# Variants of a minibinder against thymidine kinase

The target is thymidine kinase from Mycoplasma capricolum subsp. capricolum.

Target sequence: MTELDINEIEAYNSNKMGWIELITGCMFAGKTEEFIRRLKVLSYAKKRVLAFKPSIDNRYSVENIISHSGSKLDSYLVKSSDEIKQIVEKENQIQQVDVIGIDEVQFFDENVVDIIEQLADNGIIVIVNGLDKDFRGLPFKNVDKLLVKAEFVTKLRARCHLCGSFANRSQRIVNGQPALWDSPLILVDGKESYEARCRKCFISPKKDV

Starting binder sequence: MTEEEKIEEIKMIFYNFAAENGLDPSVVHPLMGLLFKDPKEHEPPEGLEPEFVEKMLEKGKKVLAQ

Folding the sequences together gives this model.
């Protein structure tokens, strides 16, 4: 599925159609940059865009890379999916909201998926991003459901840390070694890091059972 | 690593901590808040022992220092 552009936004306005766009992929795949890029394009096209980020995502003290790279987008820091609903309802009373962006959707409560559906049902374009797999290769909460529900899905790829091929796996490294399935070593003392790996270079964590 | 990449890594570290302790992933929110904001104005995540919070913040700080 191709990404949406100005022409598709014009078709949206003509049909009053809402939809869900999911941007997903492994760590370091550029999800946040693509998320911001899409929201900025729509804002420049004079659509009313609201962006939502987890409240603890106050990386402002760390340059606030997400909120400031686009410059013009309003960004609400929210603690729950209910706050997203409340803010959109309030803002709609002032002026119709055309587009909603939700950052890091895997970190929201489970109701966020239903709220995203309701927003799209009401003619809003909802653009969300989130990680698809954890280090075990299992689906992230909310993103698994959104992979099914979204009209448009973009699975971005990183570059493999070991070989440079396209990577779609997030390798967890604990004390220089691939993490175990139940990796209790993070409770003691240790170095933990992540790197992107392709299918071939990825070392699946072993289960103890 | 860019600052964005460091932050992404820290969020994953916190997520795995929550998963390993049977906690809701939403605890990542307050842990990130404690890491970047004035500690005087933030409460620890509910249901999380202070020693674990301190250890997780230490891990986050190590990533930021790199």
């Amino acid at each position: 599925m191709t990404e949406l552009d100005i022409n598709e936004i014009e078709a949206y306005n003509s049909n009053k159609m809402g939809w869900i766009e999911l941007i997903t992929g492994c760590m370091f795949a550029g999800k946040t940059e693509e998320f911001i890029r899409r929201l900025k394009v729509l804002s420049y096209a004079k659509k009313r865009v609201l962006a939502f980020k987890p409240s603890i995502d106050n990386r402002y003290s760390v340059e606030n890379i997400i909120s400031h790279s686009g410059s013009k987008l309003d960004s609400y820091l929210v603690k729950s999916s209910d706050e997203i609903k409340q803010i959109v309802e309030k803002e709609n009373q002032i002026q119709q909201v055309d587009v909603i962006g939700i950052d890091e959707v895997q970190f929201f409560d489970e109701n966020v998926v239903d709220i995203i559906e309701q927003l799209a049902d009401n003619g809003i374009i909802v653009i969300v991003n989130g990680l698809d797999k954890d280090f075990r290769g299992l689906p992230f909460k909310n993103v698994d459901k959104l992979l099914v529900k979204a009209e448009f899905v973009t699975k971005l790829r990183a570059r493999c840390h070991l070989c440079g091929s396209f990577a779609n796996r997030s390798q967890r490294i604990v004390n220089g070694q691939p993490a175990l399935w139940d990796s209790p070593l993070i409770l003691v003392d240790g170095k933990e890091s992540y790197e992107a790996r392709c299918r071939k270079c990825f070392i699946s964590p072993k289960k103890d059972v | 690593m860019t600052e964005e990449e460091k932050i992404e890594e820290i969020k994953m570290i916190f997520y795995n901590f929550a998963a390993e302790n049977g906690l809701d992933p939403s605890v990542v929110h307050p842990l990130m808040g404690l890491l970047f904001k004035d500690p005087k104005e933030h409460e620890p995540p509910e249901g999380l022992e202070p020693e674990f919070v301190e250890k997780m913040l230490e891990k986050g700080k190590k990533v930021l220092a790199q």

All structures and binding outcomes here are predicted, and none is measured.

## Round 1

What do p.Pro30Tyr and p.Lys55Ile do to the starting binder?

The pair is predicted to bind better, giving the best design so far. In helix 2, Tyr30 keeps proline's contact with target Ile56, while in helix 3, Ile55 loses lysine's faint contact with target Val188. The binder shifts, bringing its Glu4 against target Ser67 and His68. Removing proline may steady the helix, but neither mutation is tested alone.

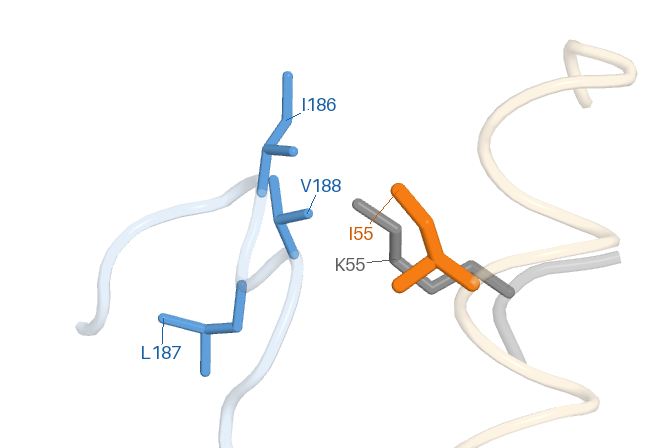
Binder p.Lys55Ile, old side chain gray and new orange, with target Ile186, Leu187 and Val188 in blue. In every panel, a dashed line is a polar contact in that particular model; the text follows the consensus of the predictions, so the two can differ.

## Round 2

Does reversing a loop charge with p.Lys40Glu matter?

It is predicted to be tolerated, without gain, and is not kept. Lys40 rests against target Asp57, whereas Glu40 only grazes target Ser55 and Leu77, so the lysine's contact seems dispensable.

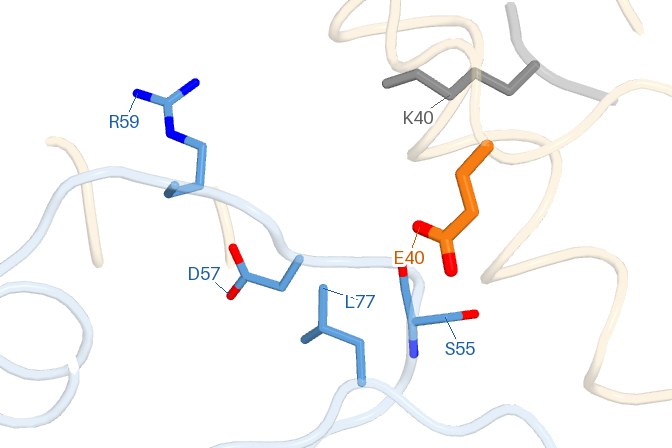
Binder p.Lys40Glu with target Ser55, Asp57 and Leu77.

## Round 3

How do p.Glu41Tyr and p.Phe52Tyr fare?

This variant is predicted to bind worse and is dropped. Loop residue 41 leaves target Ile56 and Asp57, while Tyr52 in helix 3 gains target Ile186. Binder Lys59 also loses its salt bridge to target Glu192, so the losses may outweigh the new packing.

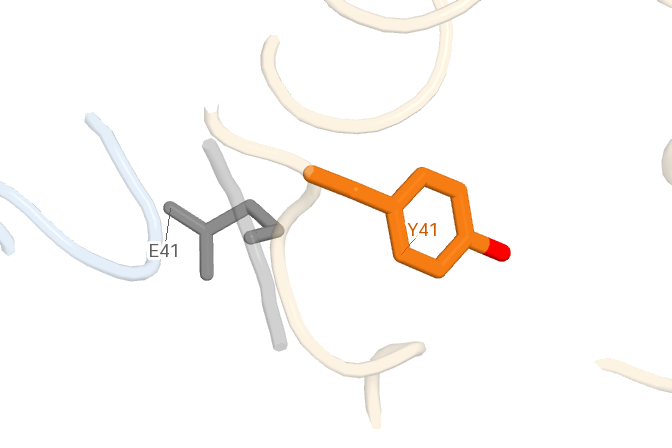
Binder p.Glu41Tyr, with the old binder overlaid on the new pose and no target residue near enough to draw.

## Round 4

What happens with p.Ile13Arg in helix 1?

Predicted binding is far worse, so isoleucine stays. Ile13 lies against target Glu192 and Tyr194, and the arginine variant cannot be placed reliably. Despite the nearby negative charge, this site appears to prefer compact, nonpolar packing.

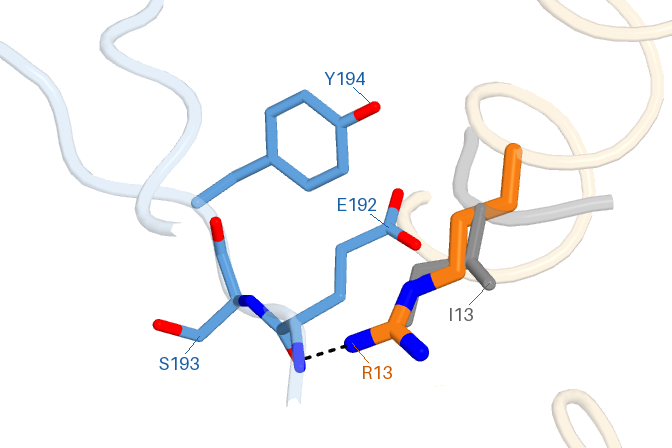
Binder p.Ile13Arg with target Glu192, Ser193 and Tyr194.

## Round 5

What comes of combining p.Asn16Asp, p.His29Leu and p.His42Ile?

The combination is predicted to be advantageous, and all three carry forward. In helix 1, Asp16 retains asparagine's packing with target Phe135 and Arg172 and its hydrogen bond to target Tyr194, while its charge adds a salt bridge to that arginine. Leu29 in helix 2 keeps target Pro54 and trades Ser55 for Phe107, a natural partner for leucine. Loop residue Ile42 reaches target Ile56 and Asp57, where histidine had no lasting contact. Any of these could contribute.

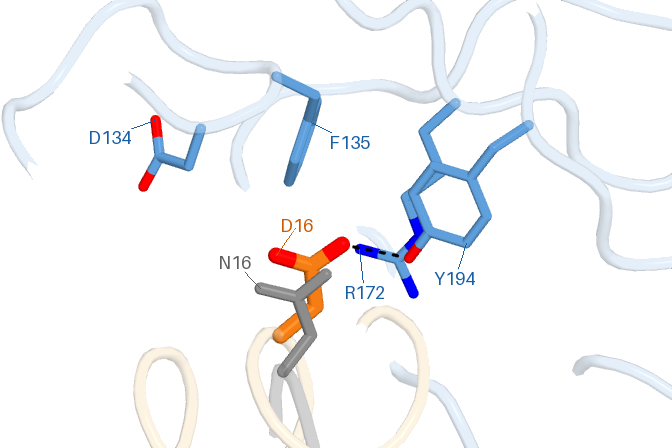
Binder p.Asn16Asp with target Phe135, Arg172 and Tyr194.

## Round 6

How does the binder respond to p.Ile13Glu, p.Glu41Ile and p.Lys59Phe?

It is predicted to bind far worse, and the set is discarded. No dependable arrangement emerges to explain why. Binder Glu41 and Lys59 had little or no contact beforehand, so suspicion falls on charging Ile13 beside target Glu192, though that mutation is not isolated.

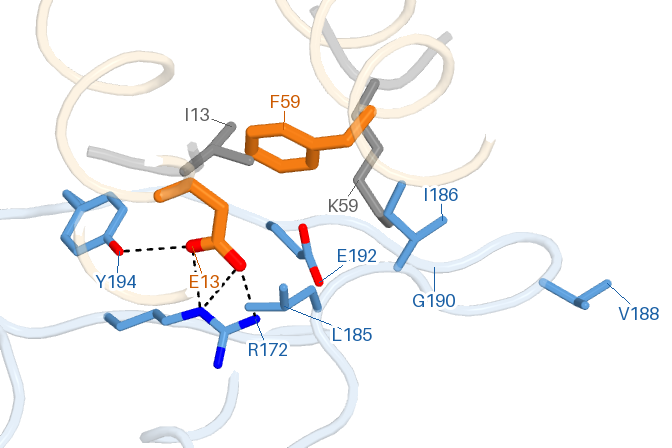
Binder p.Lys59Phe and p.Ile13Glu with target Val188, Gly190, Glu192 and Tyr194.

## Round 7

Do p.Tyr15Ile and p.Pro25Phe make a difference?

Predicted binding stays about level, and neither is adopted. Ile15 in helix 1 keeps target Phe140 and adds Phe107. Phe25 in helix 2 meets both rings, where proline only brushed target Lys141. Losses elsewhere along helix 1 may offset this extra hydrophobic contact.

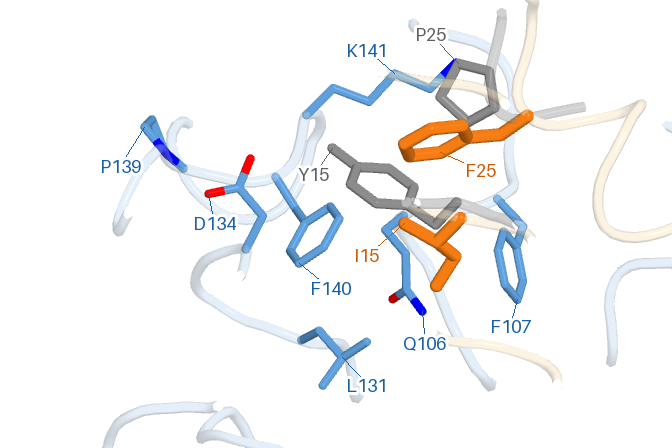
Binder p.Tyr15Ile and p.Pro25Phe with target Phe107, Phe140 and Lys141.

## Round 8

What follows from p.Asp16Asn with p.Lys59Phe?

The pair is predicted to be severely damaging and is rejected. The binder's placement is uncertain, but neutral Asn16 cannot form a salt bridge with target Arg172. Earlier designs docked with asparagine, however, so Phe59 in helix 3 may share or carry the blame.

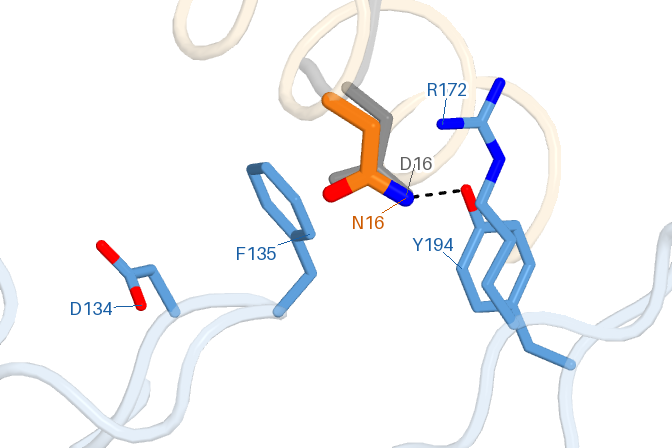
Binder p.Asp16Asn with target Phe135, Arg172 and Tyr194.

## Round 9

Where do p.Glu8Gln, p.Ile13Glu and p.Lys59Phe lead?

They lead to much worse predicted binding, and none is kept. Glu8 in helix 1 had hydrogen bonds to target His68 and the Phe28 backbone, but the new complex is too uncertain to read. The other two mutations recur from round 6, suggesting a shared cause.

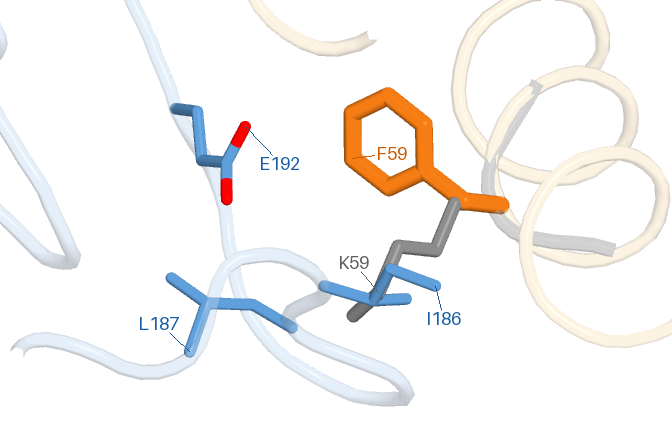
Binder p.Lys59Phe with target Ile186, Leu187 and Glu192, the old binder overlaid on the new pose.

## Round 10

What is the effect of p.Met12Val, p.Tyr15Met and p.Glu20Tyr in helix 1?

Together they are predicted to be damaging and are set aside. The shorter Val12 loses target Phe140, while Met15 adds target Gln106 and Phe107. Tyr20 exchanges a salt bridge with target Arg172 for packing against Trp181, Asp182 and Pro184. Binder Asp16 loses its bridge too, and depriving the arginine of both partners is plausibly costly.

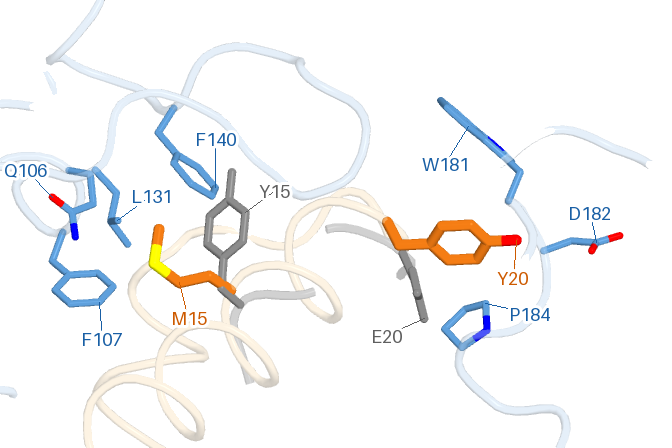
Binder p.Glu20Tyr and p.Tyr15Met with target Phe107, Phe140, Trp181 and Pro184.

## Round 11

How do p.Asp16His, p.Ala18Gln and p.Ile42His compare with the best design so far?

The variant is predicted to bind far worse and goes no further. His16 still touches target Arg172 but lacks both the salt bridge and the hydrogen bond to target Tyr194. His42 leaves target Ile56 and Asp57 to hydrogen-bond with Lys79, and binder residue 18 stays out of contact. The whole binder shifts, perhaps because those anchors are gone.

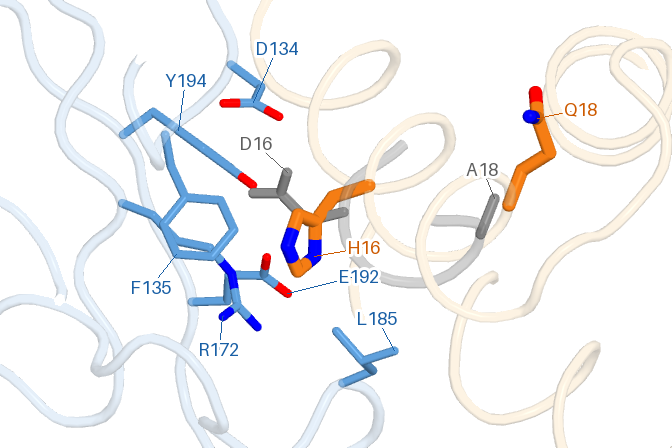
Binder p.Asp16His and p.Ala18Gln with target Phe135, Arg172, Leu185 and Tyr194.

## Round 12

What does p.Asp16Tyr do alone?

It is predicted to be highly damaging, so aspartate remains. No trustworthy docking results. A bulky, neutral ring probably cannot replace a small carboxylate that links target Arg172 and Tyr194.

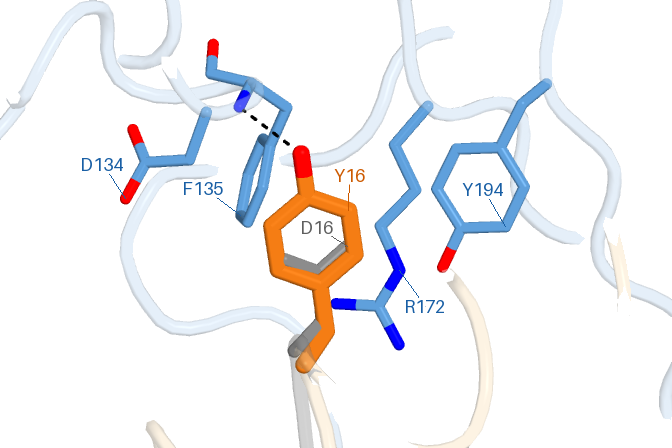
Binder p.Asp16Tyr with target Phe135, Arg172 and Tyr194.

## Round 13

What about p.Glu4Ser, p.Lys37Arg and p.Glu41Ile?

These are predicted to be tolerated but bring no advantage, and are not retained. Ser4 in helix 1 trades some packing for hydrogen bonds to target His68 and the Ile66 backbone. In the loop, Arg37 turns a glancing contact with target Glu63 into a salt bridge, and Ile41 newly meets target Asp57 and Arg59. The added contacts do not explain the flat result.

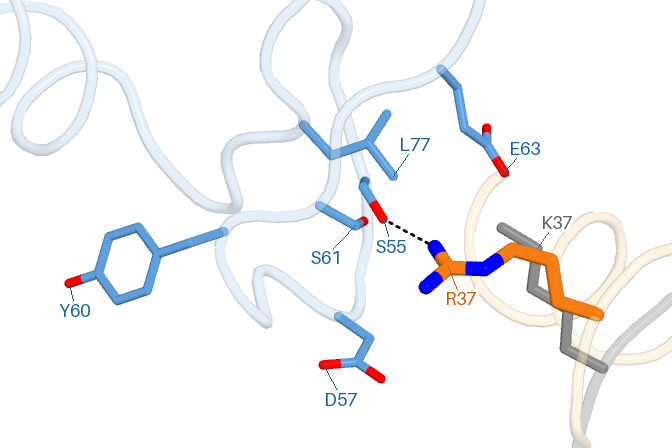
Binder p.Lys37Arg with target Ser55, Asp57 and Glu63.

## Round 14

How do p.Glu9Met, p.Pro25Thr and p.Ser26Arg turn out?

The trio is predicted to bind better and becomes the best design so far. Met9 in helix 1 keeps target Ser193 but gives up Tyr194. In helix 2, Thr25 hydrogen-bonds to target Lys141, which proline only skimmed, and Arg26 bonds to the backbone of target Lys79, where serine had no steady partner. These polar links may secure helix 2, though the credit cannot be divided.

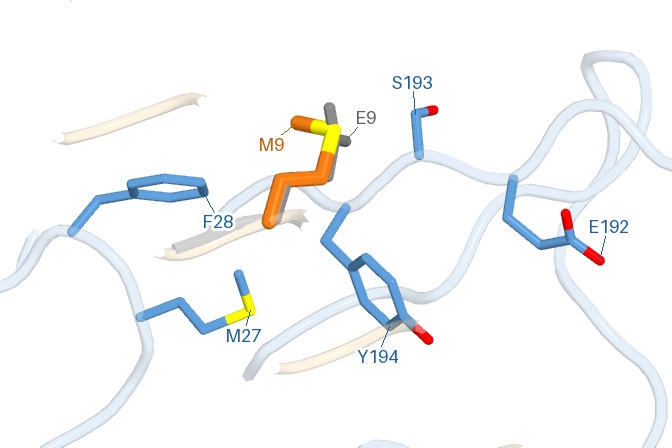
Binder p.Glu9Met with target Ser193 and Tyr194.

## Round 15

What results from p.Asp16Phe, p.Val28Trp and p.Lys37Tyr?

Predicted binding falls sharply, and all are dropped. Trp28 in helix 2 keeps target Phe107 and adds Pro54, while Tyr37 swaps a salt bridge with target Glu63 for a hydrogen bond. Phe16 lies against target Phe135 and Phe140 but loses the polar links to Arg172 and Tyr194, the likeliest cost given round 12.

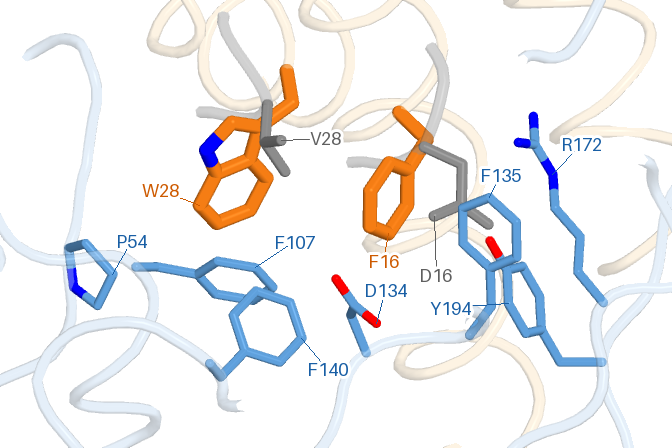
Binder p.Asp16Phe and p.Val28Trp with target Pro54, Phe107, Phe135 and Arg172.

## Round 16

How does helix 1 take p.Glu5Asn and p.Glu8Ile?

The design is predicted to bind worse, so both glutamates stay. Asn5 remains against target Phe28 and now hydrogen-bonds to His68. Ile8 preserves packing with target Met27 and Phe28 but loses the bond to the latter's backbone and the salt bridge to target Lys31. Packing alone may be insufficient here.

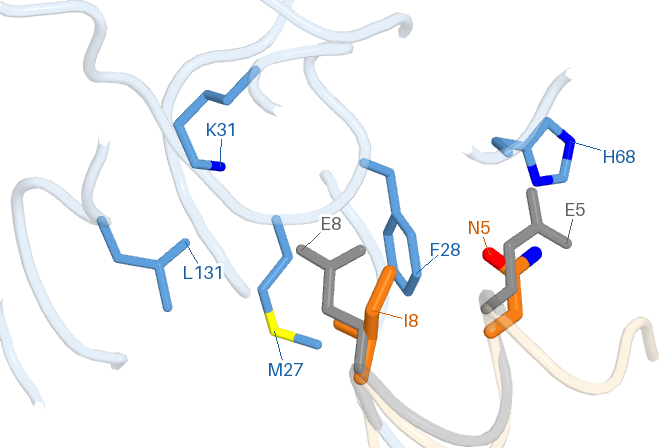
Binder p.Glu8Ile and p.Glu5Asn with target Met27, Phe28, Lys31 and His68.

## Round 17

What changes with p.Glu4Trp, p.Met12Leu and p.Asp16Phe?

The set is predicted to be very damaging and is left behind. Trp4 keeps glutamate's neighbours, but Leu12 loses target Phe140, and Phe16 again forfeits the bonds to target Arg172 and Tyr194. The overlap with round 15 points toward binder position 16.

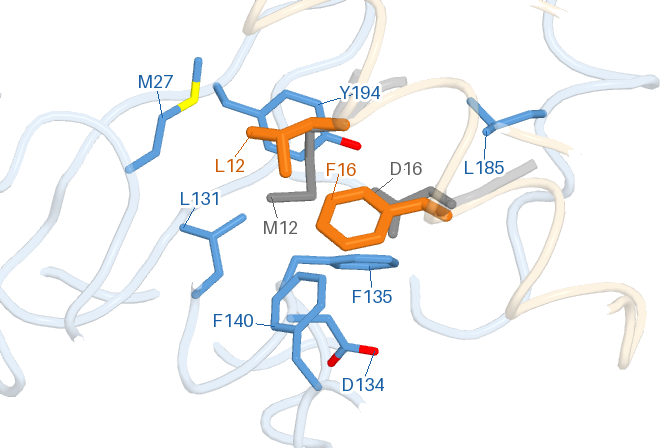
Binder p.Asp16Phe and p.Met12Leu with target Met27, Phe135, Phe140 and Tyr194.

## Round 18

What do p.Glu8Ile, p.Asp16Ile and p.Val28Ile bring?

They bring far worse predicted binding and are not kept. With the binder's position unresolved, it is unclear whether Ile28 preserves valine's contact with target Phe107. Removing the acidic partners of both target Lys31 and Arg172 is a plausible cause.

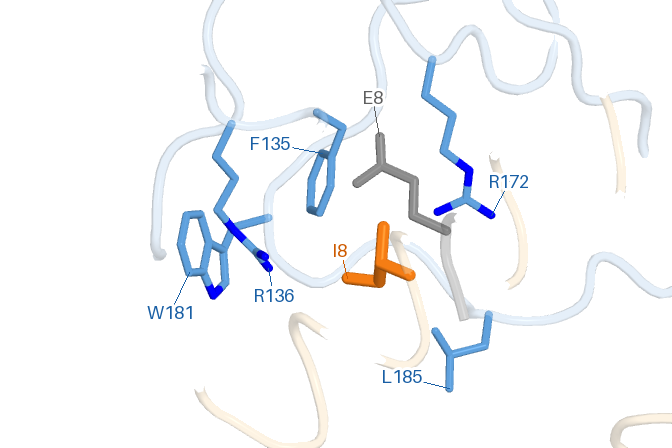
Binder p.Glu8Ile with target Phe135, Arg136 and Arg172, the old binder overlaid on the new pose.

## Round 19

Does p.Gly33Ala in helix 2 alter anything?

It is predicted to be slightly advantageous and is kept. Glycine had no stable contact, whereas alanine just reaches target Ile56. Alanine's greater preference for helices may also help.

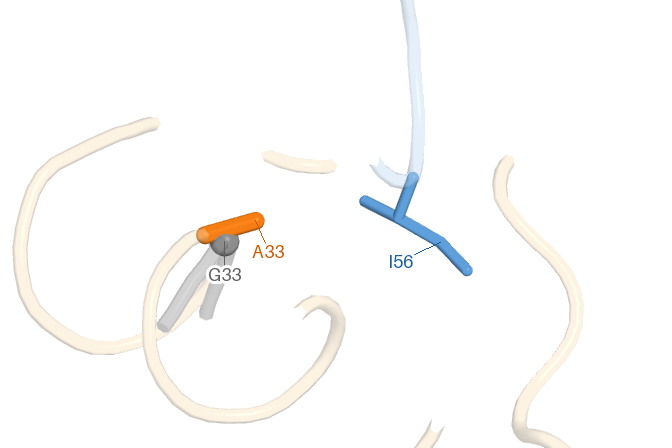
Binder p.Gly33Ala with target Ile56.

## Which design ranks highest?

The round 19 design is predicted to bind far better than the start, with moderate confidence in its modelled interface. It carries p.Glu9Met, p.Asn16Asp, p.Pro25Thr, p.Ser26Arg, p.His29Leu, p.Pro30Tyr, p.Gly33Ala, p.His42Ile and p.Lys55Ile.

Final binder sequence: MTEEEKIEMIKMIFYDFAAENGLDTRVVLYLMALLFKDPKEIEPPEGLEPEFVEIMLEKGKKVLAQ

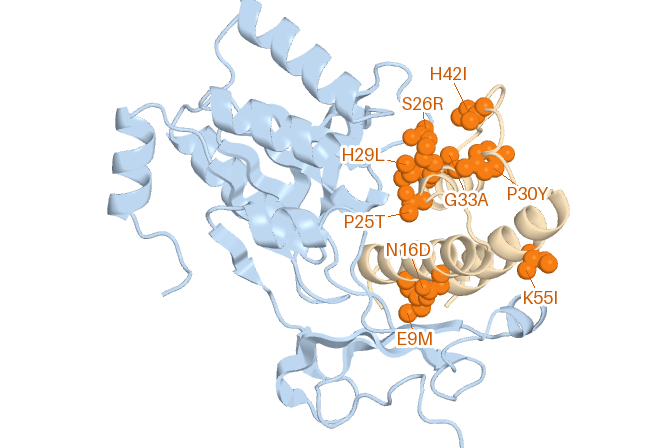
The final complex, target pale blue and binder pale orange, with side chains that differ from the start as orange spheres.

## What does this target want from a binder?

The predictions favor a first helix with acidic anchors around a nonpolar centre. Binder Asp16 has the strongest support, engaging target Arg172 and Tyr194. Binder Glu20 also pairs with that arginine, and binder Glu8 with target Lys31. Between them, binder Met12 and Ile13 together cover target Met27, Phe140 and Tyr194.

Beyond that helix, the favored design sets hydrophobic side chains at binder positions 28, 29, 30 and 42 against target Phe107 or Ile56, with hydrogen-bonding ones at 25 and 26, although this evidence comes from combined mutations.

The predictions argue against charge at binder position 13, bulky or nonpolar residues at 16 and, less certainly, removing the acids at 8 and 20 or replacing Met12. Every variant with phenylalanine for binder Lys59 also ranks far worse, though that mutation never appears alone. Extra packing does not appear to repay the loss of the salt bridges to target Arg172.